Student: The target is endoribonuclease YbeY from Gammaproteobacteria.

Target sequence: MIHTNKTIAHRCSFLRAPTLNPESLSAIHIDIQITSKAKSIPSQKTLKKWIQTALTIHRIRSADIGIQIISTPKMAELNQHYRKNSGPTNVLTFIYEEGKNLAGDVVLCPLVIQQEAKQFNLRPIERFAHIVVHGCLHLMGFDHELNATEAERMEKAEIKVLKKLGYKNPYNEMP

Starting minibinder: MSPIERLKRLVEEPDPNEPPEFMAFAFRLLRGFEEAVREGRSTERYERAAEALVEFIEEFRRGEEVPAWRAVT

A model of the two together, with the target as the first chain:
Amino acid sequence: MIHTNKTIAHRCSFLRAPTLNPESLSAIHIDIQITSKAKSIPSQKTLKKWIQTALTIHRIRSADIGIQIISTPKMAELNQHYRKNSGPTNVLTFIYEEGKNLAGDVVLCPLVIQQEAKQFNLRPIERFAHIVVHGCLHLMGFDHELNATEAERMEKAEIKVLKKLGYKNPYNEMP
Amino acid sequence: MSPIERLKRLVEEPDPNEPPEFMAFAFRLLRGFEEAVREGRSTERYERAAEALVEFIEEFRRGEEVPAWRAVT
């Protein structure tokens, strides 16, 4: 009984405690900050629904997630600084902690997302939902840049969440 | 020193070479912590997240390359 395997004992203890404790219901915290002046940004209620659905499907029970919706110039600055790419990107996810207890910030550029929706002949809300779910999956450790197998795993995980939300498979509409 | 107190100290000594987003990330965690205290909720998640963010910021301030997995598109 006194075994050095701390991992097994910790898992059993933590899993039972959160499910029997009000803290498990308050263990997901999503903070949304919008500084972009773009129009048609999804409501905070909608953004939280998308994130909560992704967390539930992937069995995440503890998370501290910031959503930052910023201007195109600010995103271009971040993208250059951290990815060494010129210009803005649709999303940049900052990961502080992975695993079963998530911590990070998902930074979104609404104008790039809206431009992509036009380019792909999608409703803006469909593109937004995909990008938010994508960023959330990055916090969970999904990575599409390692190899084709991991990219397919991430795509399937995105599709699963989007289907639950009532959105069609976004990869059927891209060449 | 607690991770929340460490994070508070970092925001009081800003580095002008840091992206301004570090302060935005820190302030949202500190607000979440304060709200949890006010509402009588557990603060342990904010302490853990603050520790992770402090490590992220300190790596940057030491001139270390931030690992690619910490900022992804």
């Amino acid at each position: 009984m006194i075994h050095t395997n701390k991992t097994i004992a910790h898992r059993c203890s933590f899993l039972r405690a959160p499910t029997l404790n009000p803290e498990s219901l308050s263990a997901i915290h999503i903070d949304i900050q919008i500084t972009s002046k773009a129009k048609s940004i999804p409501s905070q209620k909608t953004l939280k629904k998308w994130i909560q659905t992704a967390l539930t499907i992937h069995r995440i029970r503890s998370a501290d997630i910031g959503i930052q919706i910023i201007s195109t110039p600010k995103m271009a600055e971040l993208n250059q600084h951290y990815r060494k790419n010129s210009g803005p990107t649709n999303v940049l996810t900052f990961i502080y902690e992975e695993g079963k207890n998530l911590a990070g910030d998902v930074v979104l550029c609404p104008l790039v997302i809206q431009q992509e929706a036009k380019q792909f002949n999608l409703r803006p809300i469909e593109r937004f939902a995909h990008i938010v779910v994508h960023g959330c999956l990055h916090l969970m450790g999904f990575d599409h840049e390692l190899n084709a197998t991991e990219a397919e795993r991430m795509e399937k995980a995105e599709i699963k969440v989007l289907k639950k939300l009532g959105y069609k498979n976004p990869y059927n509409e891209m060449p | 020193m607690s991770p929340i107190e460490r994070l508070k100290r970092l925001v009081e000594e800003p580095d002008p070479n840091e992206p301004p987003e570090f302060m935005a990330f820190a302030f949202r965690l500190l607000r979440g912590f304060e709200e949890a205290v006010r509402e009588g909720r557990s603060t342990e998640r904010y302490e853990r997240a603050a520790e992770a963010l402090v490590e992220f910021i300190e790596e940057f301030r030491r001139g270390e390359e931030v690992p690619a997995w910490r900022a992804v598109t």

All structures and outcomes here are computed predictions, untested by experiment. What do the binder mutations Ala24→Ser and Phe25→Tyr do?

Tutor: This variant is predicted to bind far worse, so the start remains our reference, the best design so far. Binder Ala24 only grazes target Gln33, but Phe25 nestles among target Gln68, Phe94, Tyr96, Asp105 and Val107. An added hydroxyl may fit poorly there, though the variant has no reliable placement to inspect.

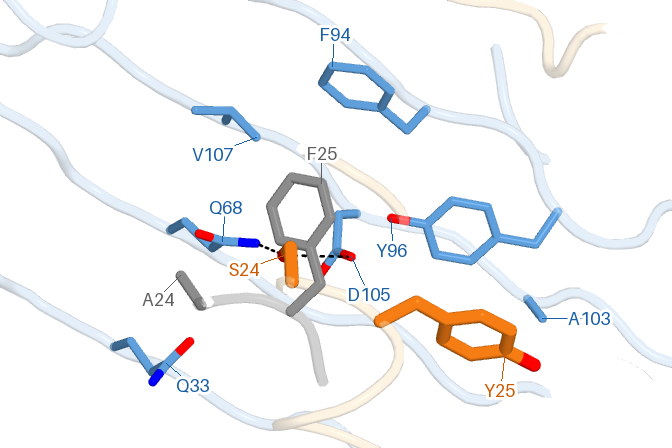
Phe25→Tyr and Ala24→Ser, with old side chains gray, new ones orange and target residues, including Gln33, Phe94 and Tyr96, blue. Each close-up shows one of several predicted models, with close polar atoms joined by dashes; the text follows the consensus of the predictions, so the two can differ.

Student: What about Phe25→Tyr with Ala71→Val?

Tutor: The pair is computed to be unfavorable. Binder Ala71 lies against target Tyr82 and Phe94, its backbone hydrogen bonding to Arg83. The new contacts are uncertain, but Tyr25 is common to both losses.

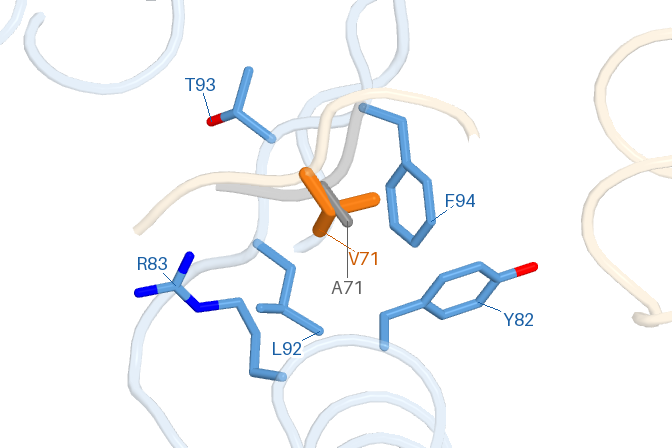
Ala71→Val with target Tyr82, Arg83 and Phe94.

Student: And Glu21→Arg, Phe22→Tyr, Ala49→Asn and Leu53→Val?

Tutor: Predicted binding is far worse. The original residues touch target Leu78, Tyr82, Asp64 and Tyr96, respectively. Without a dependable complex, the cause is unclear.

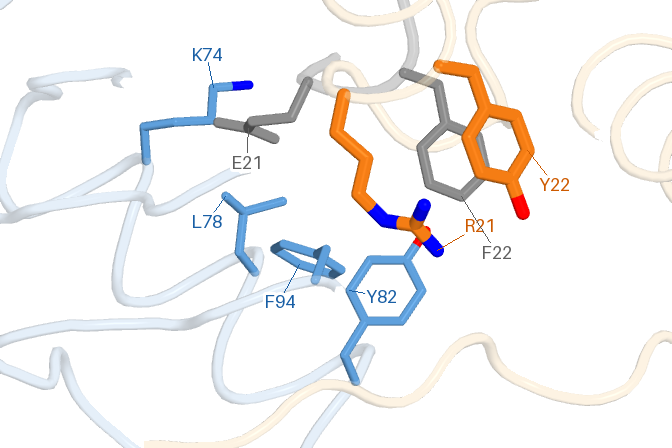
Glu21→Arg and Phe22→Tyr with target Leu78 and Tyr82.

Student: How does Ala71→Val fare with Thr73→Ser?

Tutor: It is computed to be about neutral, and the reference stays. Valine adds target Leu92 to alanine's contacts. Serine gives up packing against target Arg83, while its backbone bonds to His134 as well as His138 and His144. Binder Arg45 loses its bond to target Ser26, so gains and losses may cancel.

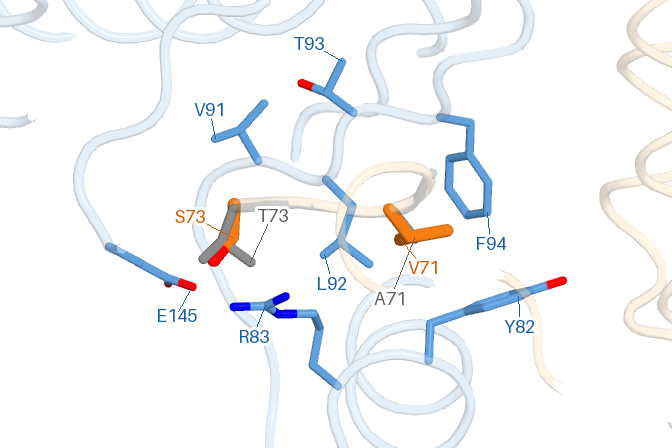
Thr73→Ser and Ala71→Val with target Arg83, Leu92 and Phe94.

Student: Suppose Met23→Leu, Phe25→Tyr, Ala49→Lys and Thr73→Ser come together?

Tutor: That set is computed to be strongly unfavorable and cannot be placed reliably. Binder Met23 has no lasting target contact to lose. Tyrosine at binder position 25 is again a suspect, although it is not isolated.

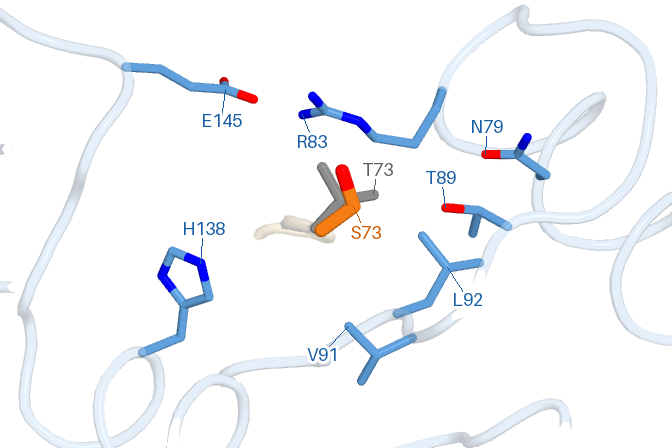
Thr73→Ser with target Arg83 and His138.

Student: What happens with Phe60→Asn and Val72→Leu?

Tutor: The variant is predicted to bind worse. Binder Phe60 rests on target His81, while Val72 pairs its backbone with target Thr93 and touches His138. Small, polar asparagine may sacrifice aromatic packing, but the new arrangement is unresolved.

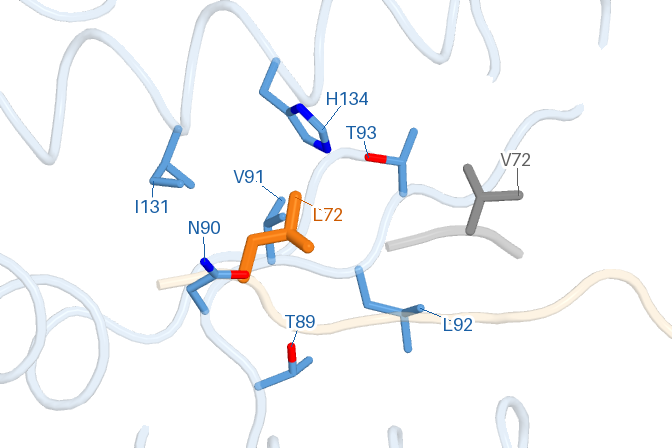
Val72→Leu, overlaid on the reference pose, with target Leu92, Thr93 and His134.

Student: And Glu21→Ala with Ala71→Val?

Tutor: This pair is predicted to bind better and enters the reference. Binder Ala21 keeps the contact with target Leu78. Val71 retains the backbone bond to target Arg83 and now leans on Arg83 and Phe94, while binder Thr73 stops packing against that arginine. Since Val71 also appears in a neutral variant, removing a charge beside the target's leucine may be what helps.

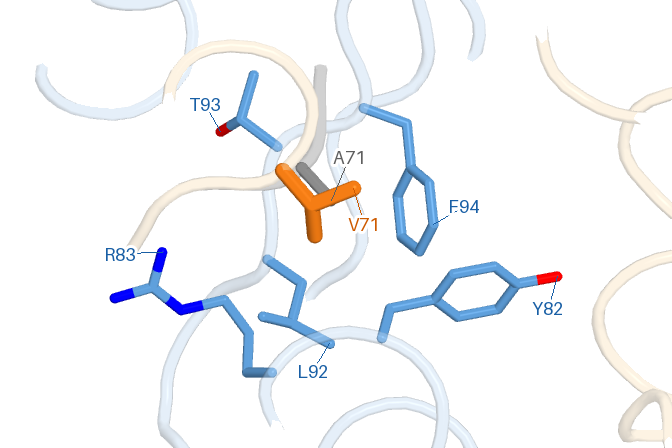
Ala71→Val with target Arg83, Leu92 and Phe94.

Student: From there, what do Asn17→Gln, Leu29→Ile, Arg48→Glu and Val71→Thr do?

Tutor: Predicted binding is about unchanged, so none is kept. The binder sits differently, with its Ile29 reaching target Tyr96, while Gln17 and Thr71 lack persistent contacts. Reversing the charge at binder position 48 trades target Glu97 and Asn101 for a faint brush with Ile8. The shift makes individual effects hard to read.

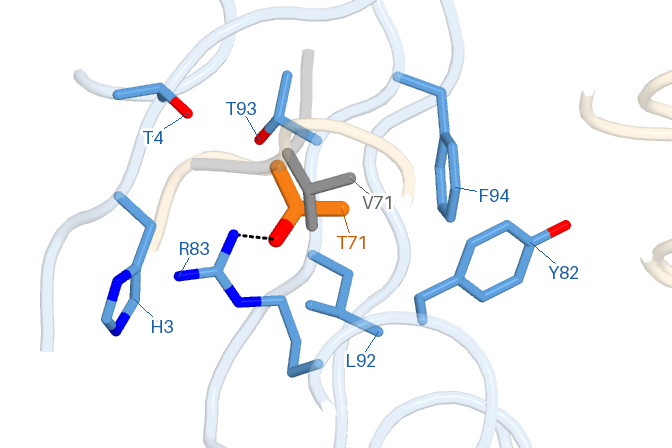
Val71→Thr with target Tyr82, Arg83 and Phe94.

Student: How about Tyr46→Leu, Ala49→Ser, Leu53→Tyr and Trp69→Tyr?

Tutor: Together they are computed to be highly unfavorable, leaving no trustworthy complex. In the reference, binder Leu53 meets target Tyr96, and Trp69 covers target Ile95 and Glu98. Crowding the first site or shrinking the ring at the second could be costly.

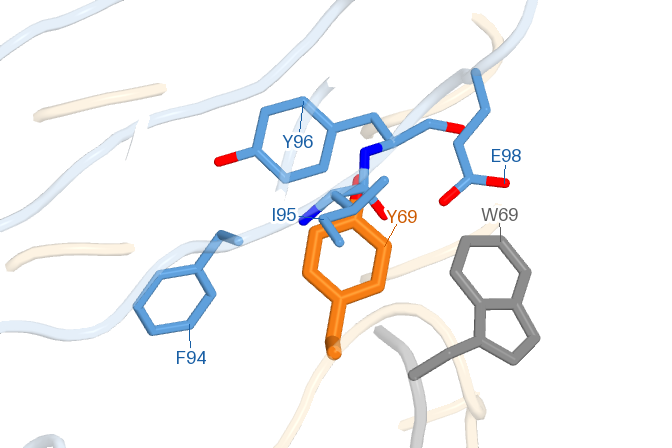
Trp69→Tyr, overlaid on the reference pose, with target Ile95 and Glu98.

Student: What of Asn17→Phe and Arg48→Phe?

Tutor: This variant is predicted to bind much worse. Binder Asn17 only skims target His81, but Arg48 lies against target Glu97 and hydrogen bonds to Asn101. Phenylalanine offers neither the charge nor the bond, a plausible cause, though its own contacts are unknown.

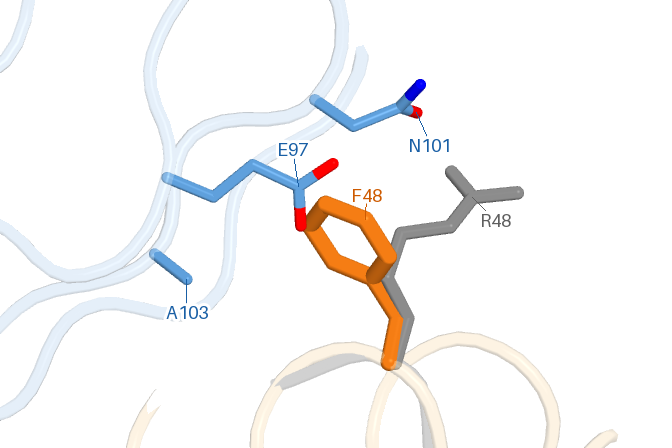
Arg48→Phe, overlaid on the reference pose, with target Glu97 and Asn101.

Student: And Phe22→Met, Phe25→Gln, Arg28→Pro and Val72→Gln?

Tutor: They are computed to be unfavorable. Of phenylalanine's partners, binder Gln25 keeps only target Asp105. Pro28 loses the salt bridges to target Asp64 and Asp105 and the bond to Gly104, and may strain its own helix. Binder Met22 gains target Tyr96, and Gln72 bonds to target Asp143, apparently too little to compensate.

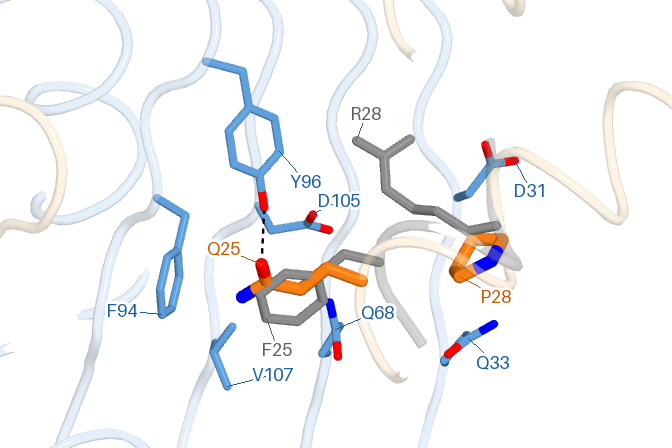
Phe25→Gln and Arg28→Pro with target Phe94, Tyr96 and Asp105.

Student: What follows from Pro19→Asp, Phe22→Ile, Arg28→Ile and Phe60→Tyr?

Tutor: Far worse binding is predicted, with no settled placement. Binder Pro19 fits against target Glu77, Leu78, His81 and Tyr82, where aspartate might be repelled by the glutamate. Isoleucine also cannot replace the salt bridges of binder Arg28.

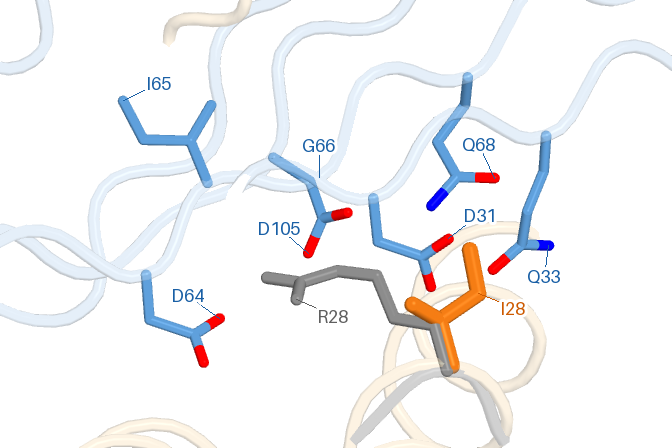
Arg28→Ile, overlaid on the reference pose, with target Asp31, Asp64 and Asp105.

Student: And from Arg28→Tyr, Leu29→Ser, Phe56→Tyr and Val72→Ile?

Tutor: The combination is computed to be very unfavorable. It removes a positive charge facing the target's aspartates and adds a hydroxyl where binder Phe56 meets target Phe94 and Tyr96. Either could matter, but the modelled complex is too uncertain to say.

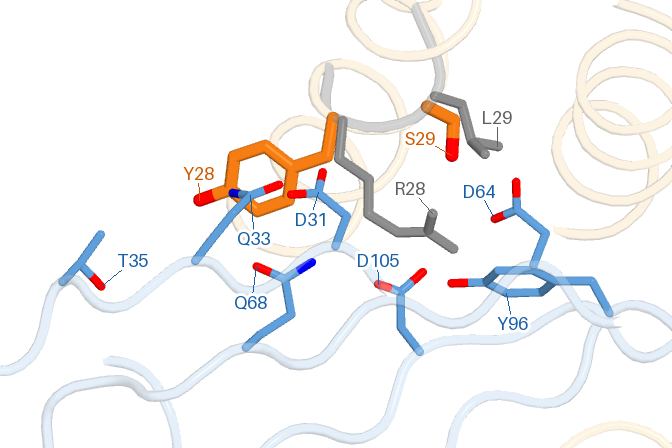
Arg28→Tyr and Leu29→Ser, overlaid on the reference pose, with target Asp64, Tyr96 and Asp105.

Student: What about Ala24→Ser, Ala49→Lys, Val72→Leu and Thr73→Ser?

Tutor: This variant is predicted to bind far better and becomes the reference. Where binder Ala49 simply touches target Asp64, lysine forms a salt bridge with it, reaches Ala103 and bonds to the Leu102 backbone. Binder Leu72 keeps the backbone pairing with target Thr93 and the His138 contact, and extends to Ile95 and Asp143. Binder Ser24 stays peripheral, and Ser73 retains the backbone bonds to the target's histidines.

Elsewhere, binder Ala21 moves from target Leu78 to Gln68 and Phe94, and Pro19 gains a backbone bond to target Tyr82. Binder Phe22 and Phe25 leave target Tyr82 and Gln68, respectively.

Student: Each of those mutations also appears in a losing variant. Why the difference?

Tutor: Those variants also carry Phe25→Tyr or Phe60→Asn, and they still have binder Glu21, so context probably matters. The longer reach of Lys49 and Leu72 is a plausible source of the gain, but no mutation can be credited alone.

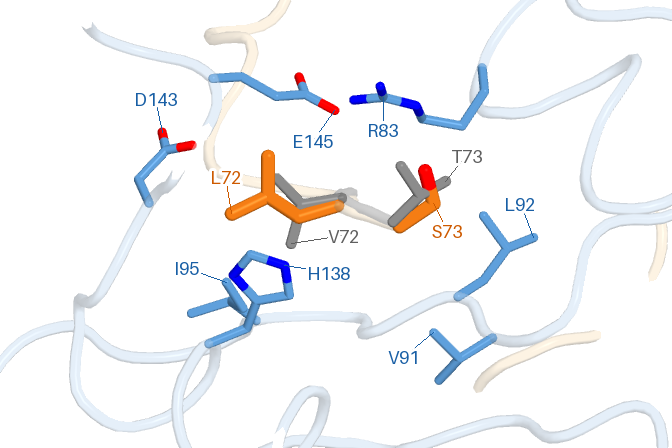
Val72→Leu and Thr73→Ser with target Ile95, His138 and Asp143.

Student: How do Pro20→Ala and Trp69→Leu fare?

Tutor: They are computed to be strongly unfavorable, with no clear docking position. Binder Pro20 hardly meets target Lys74 and Leu78, but may stiffen its own loop. Leucine would probably cover target Ile95 and Glu98 less fully than tryptophan, as would the earlier tyrosine.

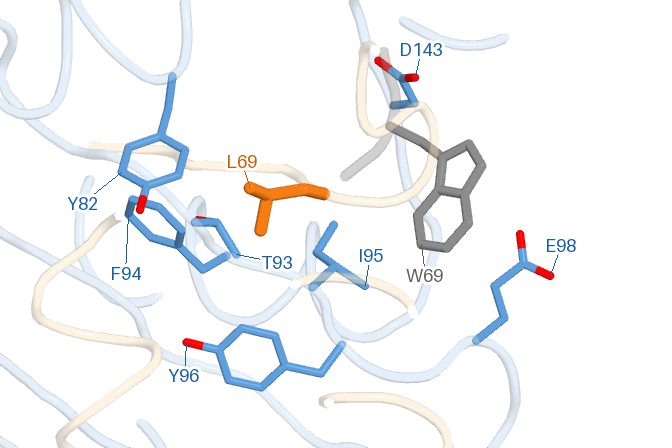
Trp69→Leu, overlaid on the reference pose, with target Ile95 and Glu98.

Student: And Arg28→Ser, Arg48→Leu, Ala52→Met and Phe56→Tyr?

Tutor: The variant is predicted to bind far worse. In the reference, binder Arg28 and Arg48 now form salt bridges with target Asp31 and Glu97, which neither replacement can make. Methionine also adds bulk near target Glu97, and tyrosine a hydroxyl near Phe94 and Tyr96. Lacking a credible placement, these remain possible causes.

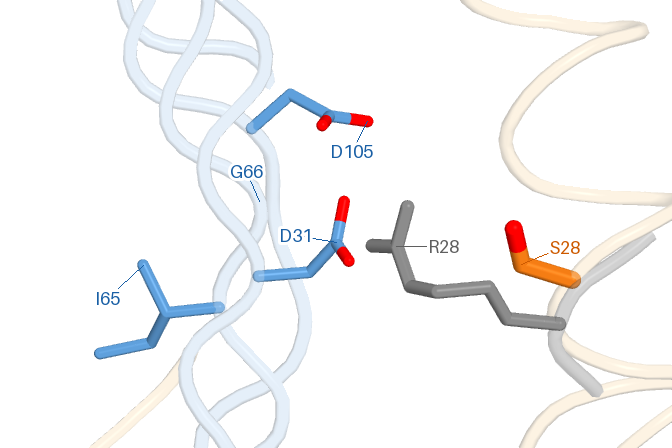
Arg28→Ser, overlaid on the reference pose, with target Asp31 and Asp105.

Student: Which design comes out best overall?

Tutor: The one carrying Glu21→Ala, Ala24→Ser, Ala49→Lys, Ala71→Val, Val72→Leu and Thr73→Ser, which is predicted to bind far better than the start.

Its sequence: MSPIERLKRLVEEPDPNEPPAFMSFAFRLLRGFEEAVREGRSTERYERKAEALVEFIEEFRRGEEVPAWRVLS

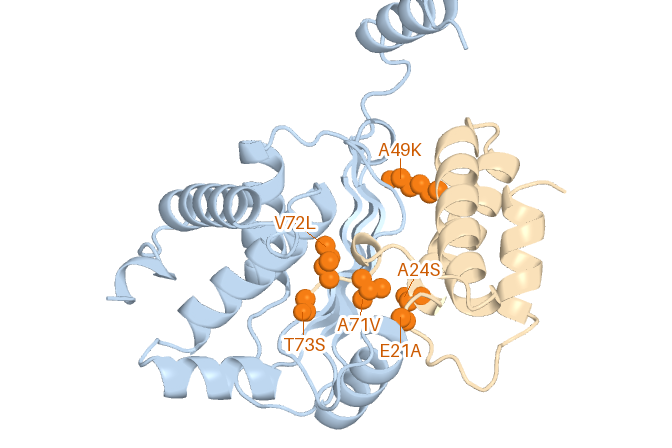
The final complex, with the target pale blue, the binder pale orange and side chains that differ from the start as orange spheres.

Student: So what does this target want from a binder?

Tutor: The predictions favor a hydrophobic center, with binder Phe25, Leu53 and Phe56 covering the target's Phe94 and Tyr96 patch and a small Ala21 alongside. Around it, they favor positive charges: binder Arg28 for target Asp31, Arg45 and Lys49 for target Asp64, and Arg48 for target Glu97. The binder's tail pairs its backbone with target Thr93 and Ile95, presenting a broad Trp69 and aliphatic Val71 and Leu72, while serine or threonine can serve at position 73.

They disfavor variants that make binder positions 25 or 56 more polar, remove Arg28, replace Phe60 or shrink Trp69, although each of those warnings rests on mutations made in combination.